# Nanobody variants against the HTH-type transcriptional repressor yvoA

The starting design is a 117-residue nanobody (VHH) modelled against the helices and loops of yvoA, an HTH-type transcriptional repressor from Eubacteriales.

Target sequence: MIILDYQDRRPIYEQITEKFRTLIYQGALPAGSRLPSVRQLAMELSINPNTIQRAYMTLEQEGLIYPVKGKGNFVAETQQIQEKSKEDFRKEFLELVRRGINTGMTEEELMTLVQKGYEEEQR

Starting binder: EVQLVESGGGLVQPGRSLTLSCAASGFTVKEAWMGWYRQAPGKQRELVAAIFLSLIYIADSVKGRFTISRDNAKNSIYLQMNSLRPEDTALYYCAALVDLDSGKFYWGQGTQVTVSS

Here is the predicted structure of the unmutated complex.
Amino acid sequence: MIILDYQDRRPIYEQITEKFRTLIYQGALPAGSRLPSVRQLAMELSINPNTIQRAYMTLEQEGLIYPVKGKGNFVAETQQIQEKSKEDFRKEFLELVRRGINTGMTEEELMTLVQKGYEEEQR
Amino acid sequence: EVQLVESGGGLVQPGRSLTLSCAASGFTVKEAWMGWYRQAPGKQRELVAAIFLSLIYIADSVKGRFTISRDNAKNSIYLQMNSLRPEDTALYYCAALVDLDSGKFYWGQGTQVTVSS
């Protein structure tokens, strides 16, 4: 099952949380999309429903999903998700820059890599 | 090596139907997020339909007219397009998220659908 990797050292609920986070950040589950019910997903993955519930609670605390009584859990608005995704990216990028500086990379080298990345996507 | 090959596009009259196919290799479609995107000239690429486990997404613009399905034995997904309209004219792409940790999309080459009288 691609959503679960039993060779991964992370707890199952963290794996589920991260997989849905990726789907949401990438726009693969657009705002307003209904997530599977806790019971349905637990049956599909053959795991304890409490594990799914914990993953969904984490996604809700992060602002990525919201519950609607009697209807289930839904993906939050895209604008708010994009802002959170950018904030997380900034933190990771600055950490990579710091590591680059410690290994001797110059500002010019790092900026060239950024430009190369945009050129590869633009084609 | 991940590959996605679309087929089934063509020129059709308004109100008719088409079925698009996407054959996947290098991974199992049952375990992946799979989607259909479309892009009309001068417009942004938009997600039309997606399938992941038991989850099915259909965009509001095509709800009630388009459906998505998966055939695990043929390692393929399909887009059934009914009641086609001129505004459905676009290049249709199959897409996959195979390794959700990486977040990398894989794309097919696309298949053209043209709806014109």

Residues are numbered sequentially along each chain, not by an antibody scheme. All structures and binding outcomes here are computational estimates, and none has been measured.

In CDR1, E31 lies against target M1 and I2, while W33 covers target L23 and A28 and hydrogen-bonds to the A28 backbone. In CDR2, F52 meets target I3 and L23, S54 hydrogen-bonds to target Q40 and E44, and L55 and Y57 rest on the target loop carrying L29, P30 and P36. CDR3 sets L100 against target K19 and L23, pairs D101 with target R10 and K19, and lays F105 on target Q26. Framework L47 touches target P30.

Each variant is made from, and compared with, the parent sequence, meaning the best binder so far.

## 1. L53N

The L53N form is predicted to perform far worse than the parent sequence. Binder L53 only grazes target I3, L41 and E44, yet with asparagine the binder cannot be placed reliably. Such light contacts do not explain the loss, though leucine may help shape CDR2.

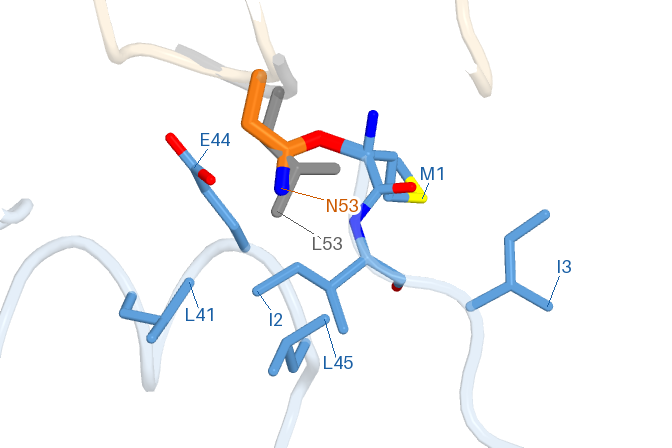
L53N near target M1, I2, I3, L41, E44 and L45, with the old side chain gray, the new one orange and target residues blue. Throughout, dashed lines are the polar contacts of just the one model drawn; the text counts only contacts that most of the models share.

## 2. F52L

The computed verdict on F52L is improved binding, and the substitution is carried forward. Leucine keeps the contact with target I3 but gives up L23. Binder E31 gains a backbone hydrogen bond to target I2 and binder L100 reaches target T22, although CDR3 loses contacts with target R10 and Q26. The smaller hydrophobic side chain may let neighbouring loops settle better.

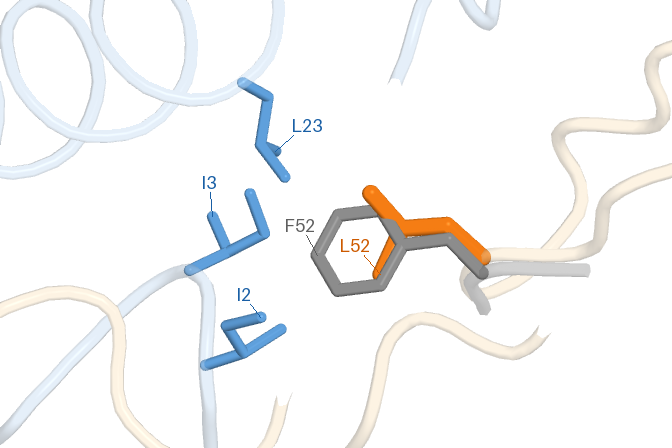
F52L with target I2, I3 and L23.

## 3. S54G and L100F

With S54G and L100F in place, the modelled binder falls far short of the parent sequence. Before the change, S54 engages target Q40 and E44, and L100 sits among target I2, K19, T22 and L23. Afterwards, no dependable binding mode emerges. The missing hydroxyl, the bulkier ring or both could be responsible.

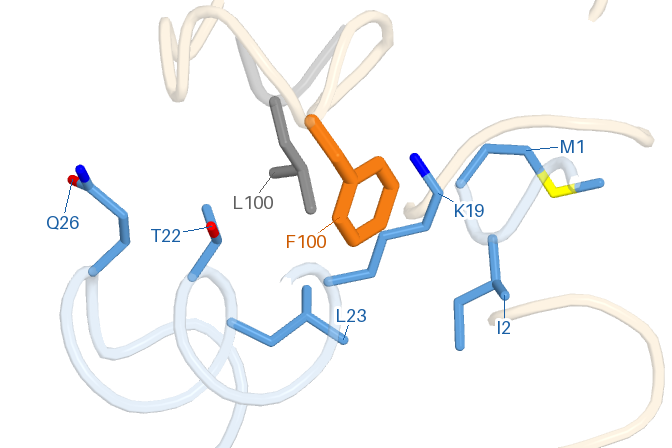
L100F with target M1, I2, K19, T22, L23 and Q26.

## 4. G103P

Predicted binding improves after G103P, which joins the parent sequence. Glycine only brushes target Q26, whereas proline rests against both T22 and Q26, and binder F105 regains its contact with Q26. The proline ring adds nonpolar surface against this helix and may also stiffen CDR3.

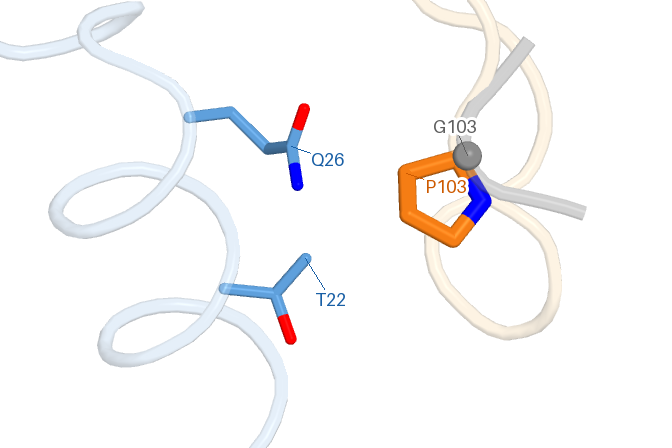
G103P with target T22 and Q26.

## 5. A32I

A32I is worth a look because it greatly impairs predicted binding. Alanine scarcely reaches target I2, while isoleucine presses on M1 and I2. However, binder L100 loses target I2, K19 and T22, suggesting that extra bulk in CDR1 displaces a more valuable CDR3 contact.

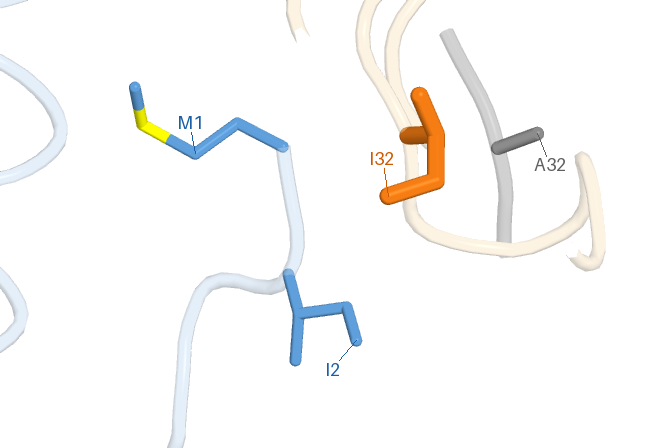
A32I with target M1 and I2.

## 6. W33V and L100D

Assessed with W33V and L100D, the binder is predicted to underperform the parent sequence by a wide margin. It has no trustworthy placement on the target. Valine cannot reproduce tryptophan's broad contact with target L23 and A28 or its hydrogen bond, and aspartate brings charge to a largely nonpolar contact. Either could contribute.

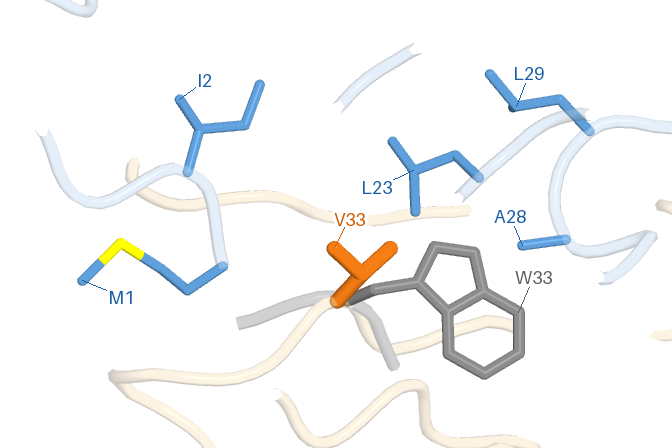
W33V with target M1, I2, L23, A28 and L29.

## 7. L100D

The form carrying L100D alone performs far worse than the parent sequence in the predictions. Leucine's contacts with target I2, K19, T22 and L23 disappear, aspartate finds no lasting partner, and binder D101 loses its salt bridge to target K19. Despite that lysine, the site seems to favor nonpolar packing over another negative charge.

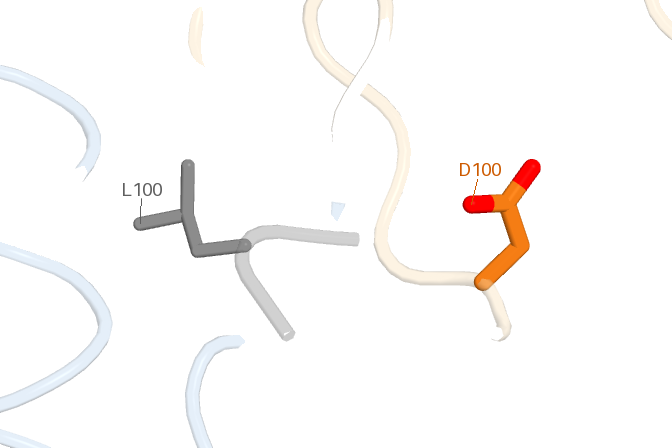
L100D, with the old binder laid onto the new pose.

## 8. A50W and S54R

For A50W with S54R, the computed verdict is worsened binding. Tryptophan reaches target L29, where alanine only skimmed A28. Arginine keeps the backbone hydrogen bond to target E44 but loses serine's side-chain bond and its contact with target Q40. Binder W33 also loses its hydrogen bond to target A28, so the new packing may not repay the lost polar contacts.

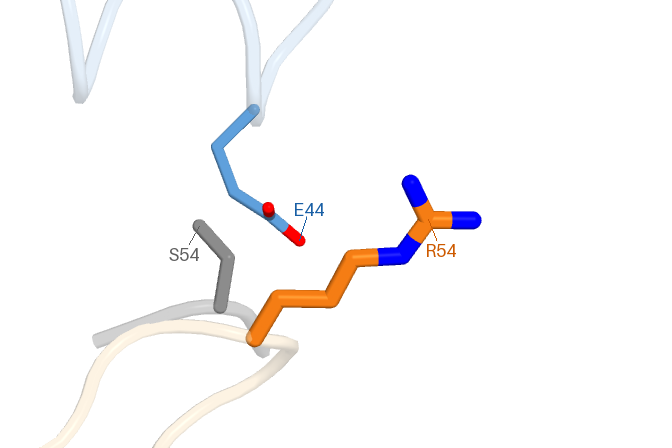
S54R beside target E44, with the old binder laid onto the new pose.

## 9. Y57R

With Y57R in place, the binder is expected to trail the parent sequence badly. Tyrosine lies on target P30 and S33. Arginine hydrogen-bonds to S33 but leaves P30, and binder L55 slips off target L29. A hydrogen bond appears to be a poor exchange for an aromatic ring against proline.

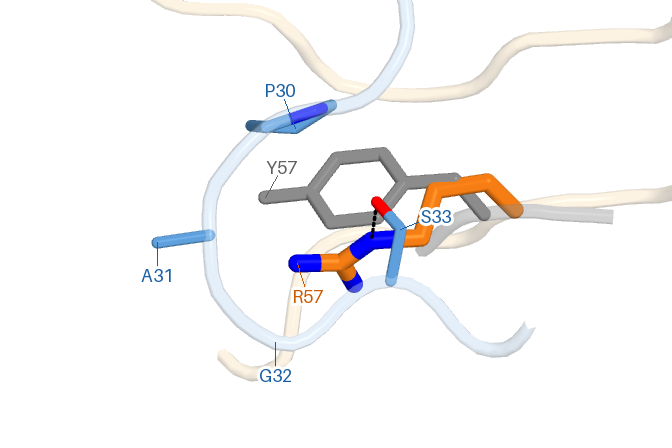
Y57R with target P30, A31, G32 and S33.

## 10. E31F and A32Y

Predicted binding after E31F and A32Y is sharply reduced. The original pair touches target M1 and, faintly, I2. Both new rings reach target I3, and binder F31 forms backbone hydrogen bonds with target M1 and I2. Yet binder L100 loses the same partners as with A32I, which suggests crowding at position 32 without isolating it.

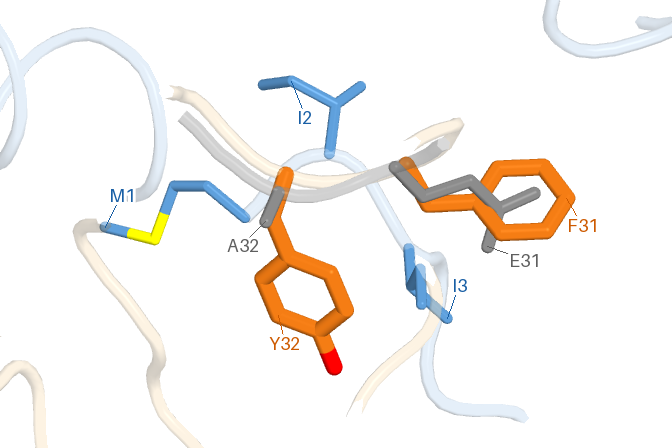
E31F and A32Y with target M1, I2 and I3.

## 11. L52T and S54N

The pairing of L52T and S54N merits attention because it severely weakens modelled binding. Threonine gives up leucine's contact with target I3 and only grazes M1. Asparagine hardly reaches target E44, to which serine was hydrogen-bonded. The salt bridge from binder D101 to target K19 also goes, so the loosening seems to extend beyond CDR2.

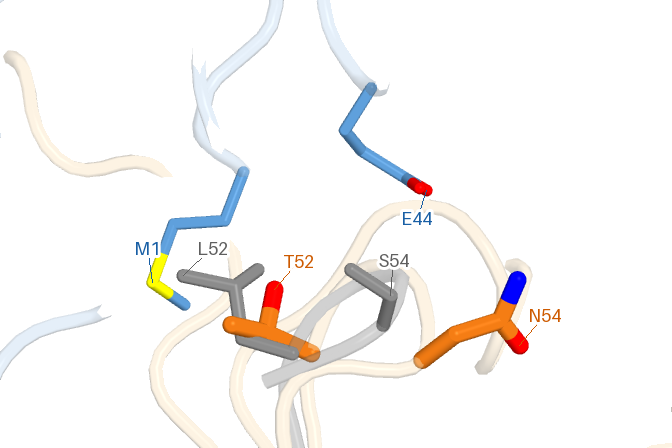
L52T and S54N near target M1 and E44, with the old binder laid onto the new pose.

## 12. E31I and F105V

Assessed computationally, the binder with E31I and F105V greatly underperforms the parent sequence. Isoleucine keeps target M1 and adds I3 and a backbone hydrogen bond with I2. Valine, however, cannot maintain phenylalanine's contact with target Q26. That loss may outweigh the gains, though neither substitution is tested alone.

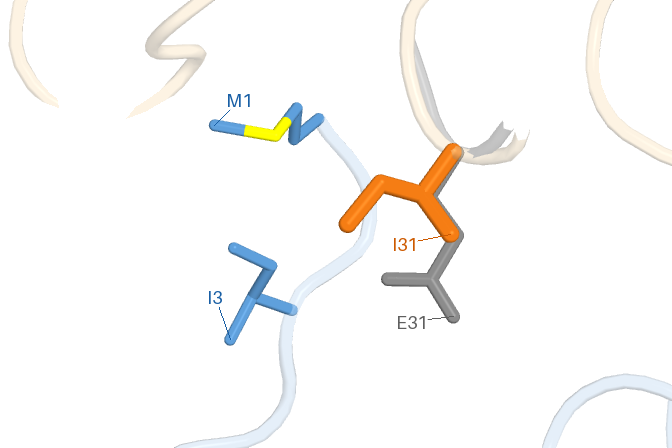
E31I near target M1 and I3, with the old binder laid onto the new pose.

## 13. S54K and L100K

The form with S54K and L100K is predicted to fare far worse than the parent sequence. No convincing bound arrangement is found. Lysine at 54 could in principle pair with target E44 but may be too long for serine's place, while lysine at 100 would bring like charge toward target K19.

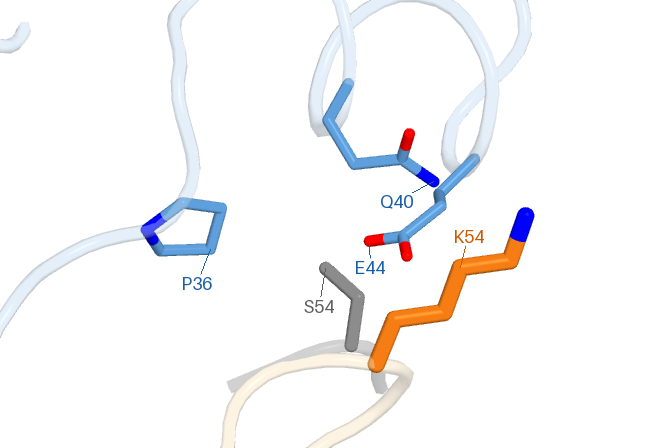
S54K near target P36, Q40 and E44, with the variant laid onto the earlier design's pose.

## 14. D101N

The computed verdict on D101N is steady binding, and the parent sequence keeps aspartate. The salt bridge to target K19 becomes a hydrogen bond, suggesting that a neutral polar partner serves about as well as a charged one.

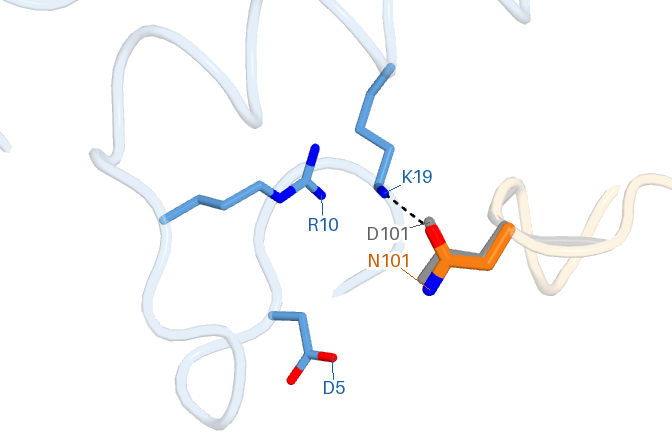
D101N with target D5, R10 and K19.

## 15. S54Q and F105W

With S54Q and F105W in place, the modelled binder lags far behind the parent sequence. Tryptophan stays on target Q26 and adds a hydrogen bond to it. Glutamine touches target E44 but loses serine's hydrogen bonds there and its contact with target Q40. Position 54 is a plausible cause, although the larger ring at 105 cannot be excluded.

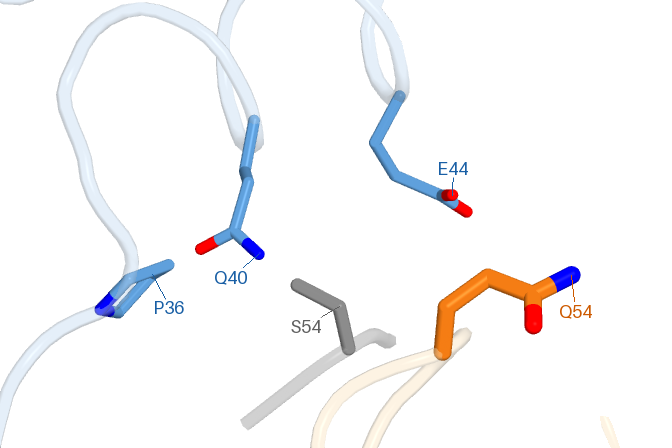
S54Q with target P36, Q40 and E44.

## 16. A32N

Expected binding after A32N is much reduced. Asparagine trades alanine's faint contact with target I2 for faint ones with M1 and I3, and binder L100 again leaves target I2, K19 and T22. Polar and nonpolar replacements share this effect, so size is the likely problem.

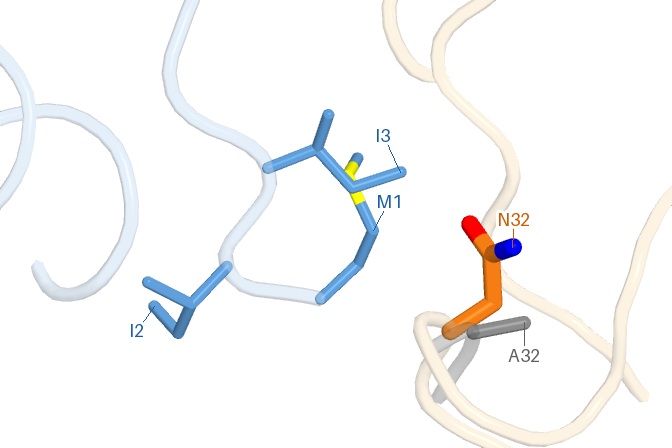
A32N with target M1, I2 and I3.

## 17. E31M and L55Y

E31M with L55Y is worth a look because it improves predicted binding, and both substitutions are carried forward. Methionine stays on target M1 and gains a backbone hydrogen bond with I2. Tyrosine keeps leucine's contacts with target L29 and P36, extends to S33 and R34, and hydrogen-bonds to S33. Binder V98 also pairs with the backbone of target M1, while binder L100 releases target I2. Either substitution or both may supply the benefit.

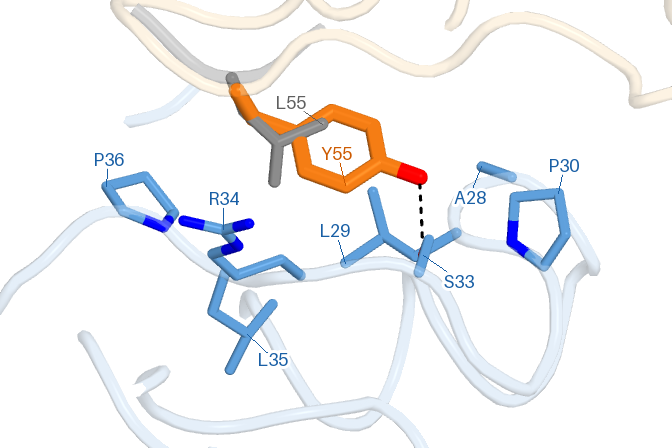
L55Y with target residues including L29, S33, R34 and P36.

## 18. L97I and L100N

Assessed with L97I and L100N, the binder is predicted to underperform the parent sequence. Isoleucine keeps the backbone hydrogen bond with target M1 but loses Q26. Asparagine retains target K19 but not M1 or L23, and binder M31 detaches from target M1 and I2. Reduced nonpolar contact probably contributes, though the two substitutions cannot be separated.

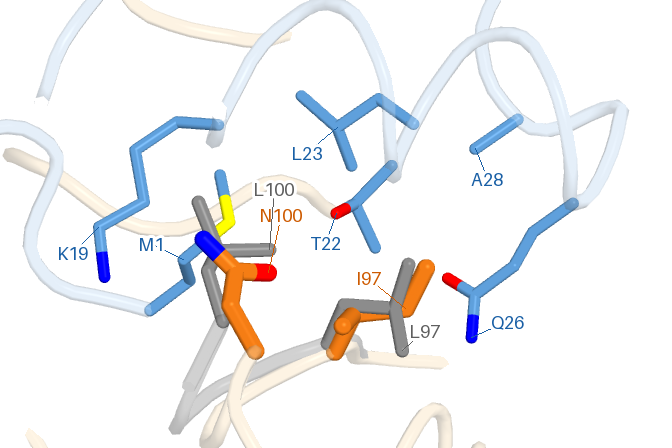
L97I and L100N near target M1, K19, T22, L23, Q26 and A28, with the old binder laid onto the new pose.

## 19. Y57V

The Y57V form is predicted to perform far worse than the parent sequence. Valine only skims target P30, where tyrosine sat squarely, and binder Y55 loses its hold on target S33. Binder D101 regains a salt bridge with target R10, which apparently does not compensate. The ring at 57 may both cover the proline and position binder Y55.

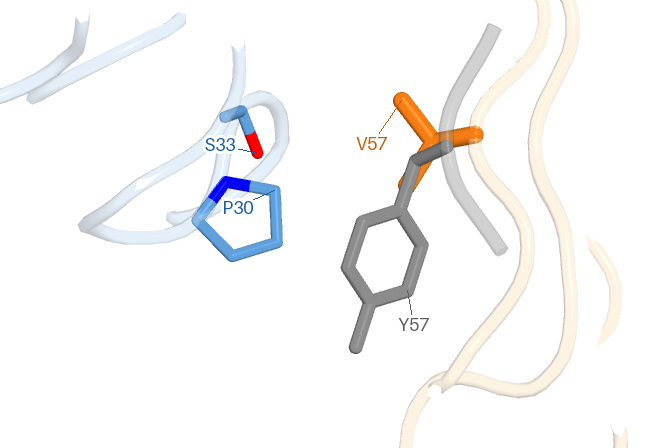
Y57V with target P30 and S33.

## The best design

The best of the series is variant 17, which differs from the start by E31M, F52L, L55Y and G103P. It is predicted to bind far better than the starting design, and its interface is modelled with confidence.

Final binder: EVQLVESGGGLVQPGRSLTLSCAASGFTVKMAWMGWYRQAPGKQRELVAAILLSYIYIADSVKGRFTISRDNAKNSIYLQMNSLRPEDTALYYCAALVDLDSPKFYWGQGTQVTVSS

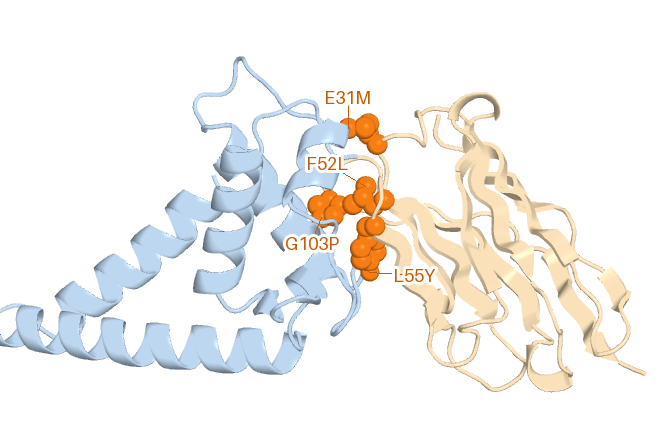
The whole final complex, with the target pale blue, the binder pale orange and the side chains that differ from the start as orange spheres.

## What this target wants from a binder

Along the target helix carrying K19, T22, L23 and Q26, the predictions favor nonpolar CDR3 side chains: leucine at 100 and proline at 103, accompanied by L97 and F105. Aspartate at binder position 100 is strongly disfavored, whereas 101 accepts aspartate or asparagine.

On the target loop from A28 to P36, they favor aromatic residues. Binder Y57 covers target P30, and neither arginine nor valine replaces it. Binder W33 and Y55 combine packing with hydrogen bonds, although their evidence comes from paired substitutions.

At the target's N-terminus, the favored design makes backbone hydrogen bonds through binder positions 31, 97 and 98, with methionine at 31 and leucine rather than phenylalanine at 52. Beside target Q40, E44 and L45, it keeps hydrophobic L53 and small, hydrogen-bonding S54. Every variant replacing that serine fares worse, though each carries a second substitution.

The predictions argue against asparagine at binder position 53, against enlarging binder A32, and against gaining local contacts at the cost of pulling binder L100 away from the target helix.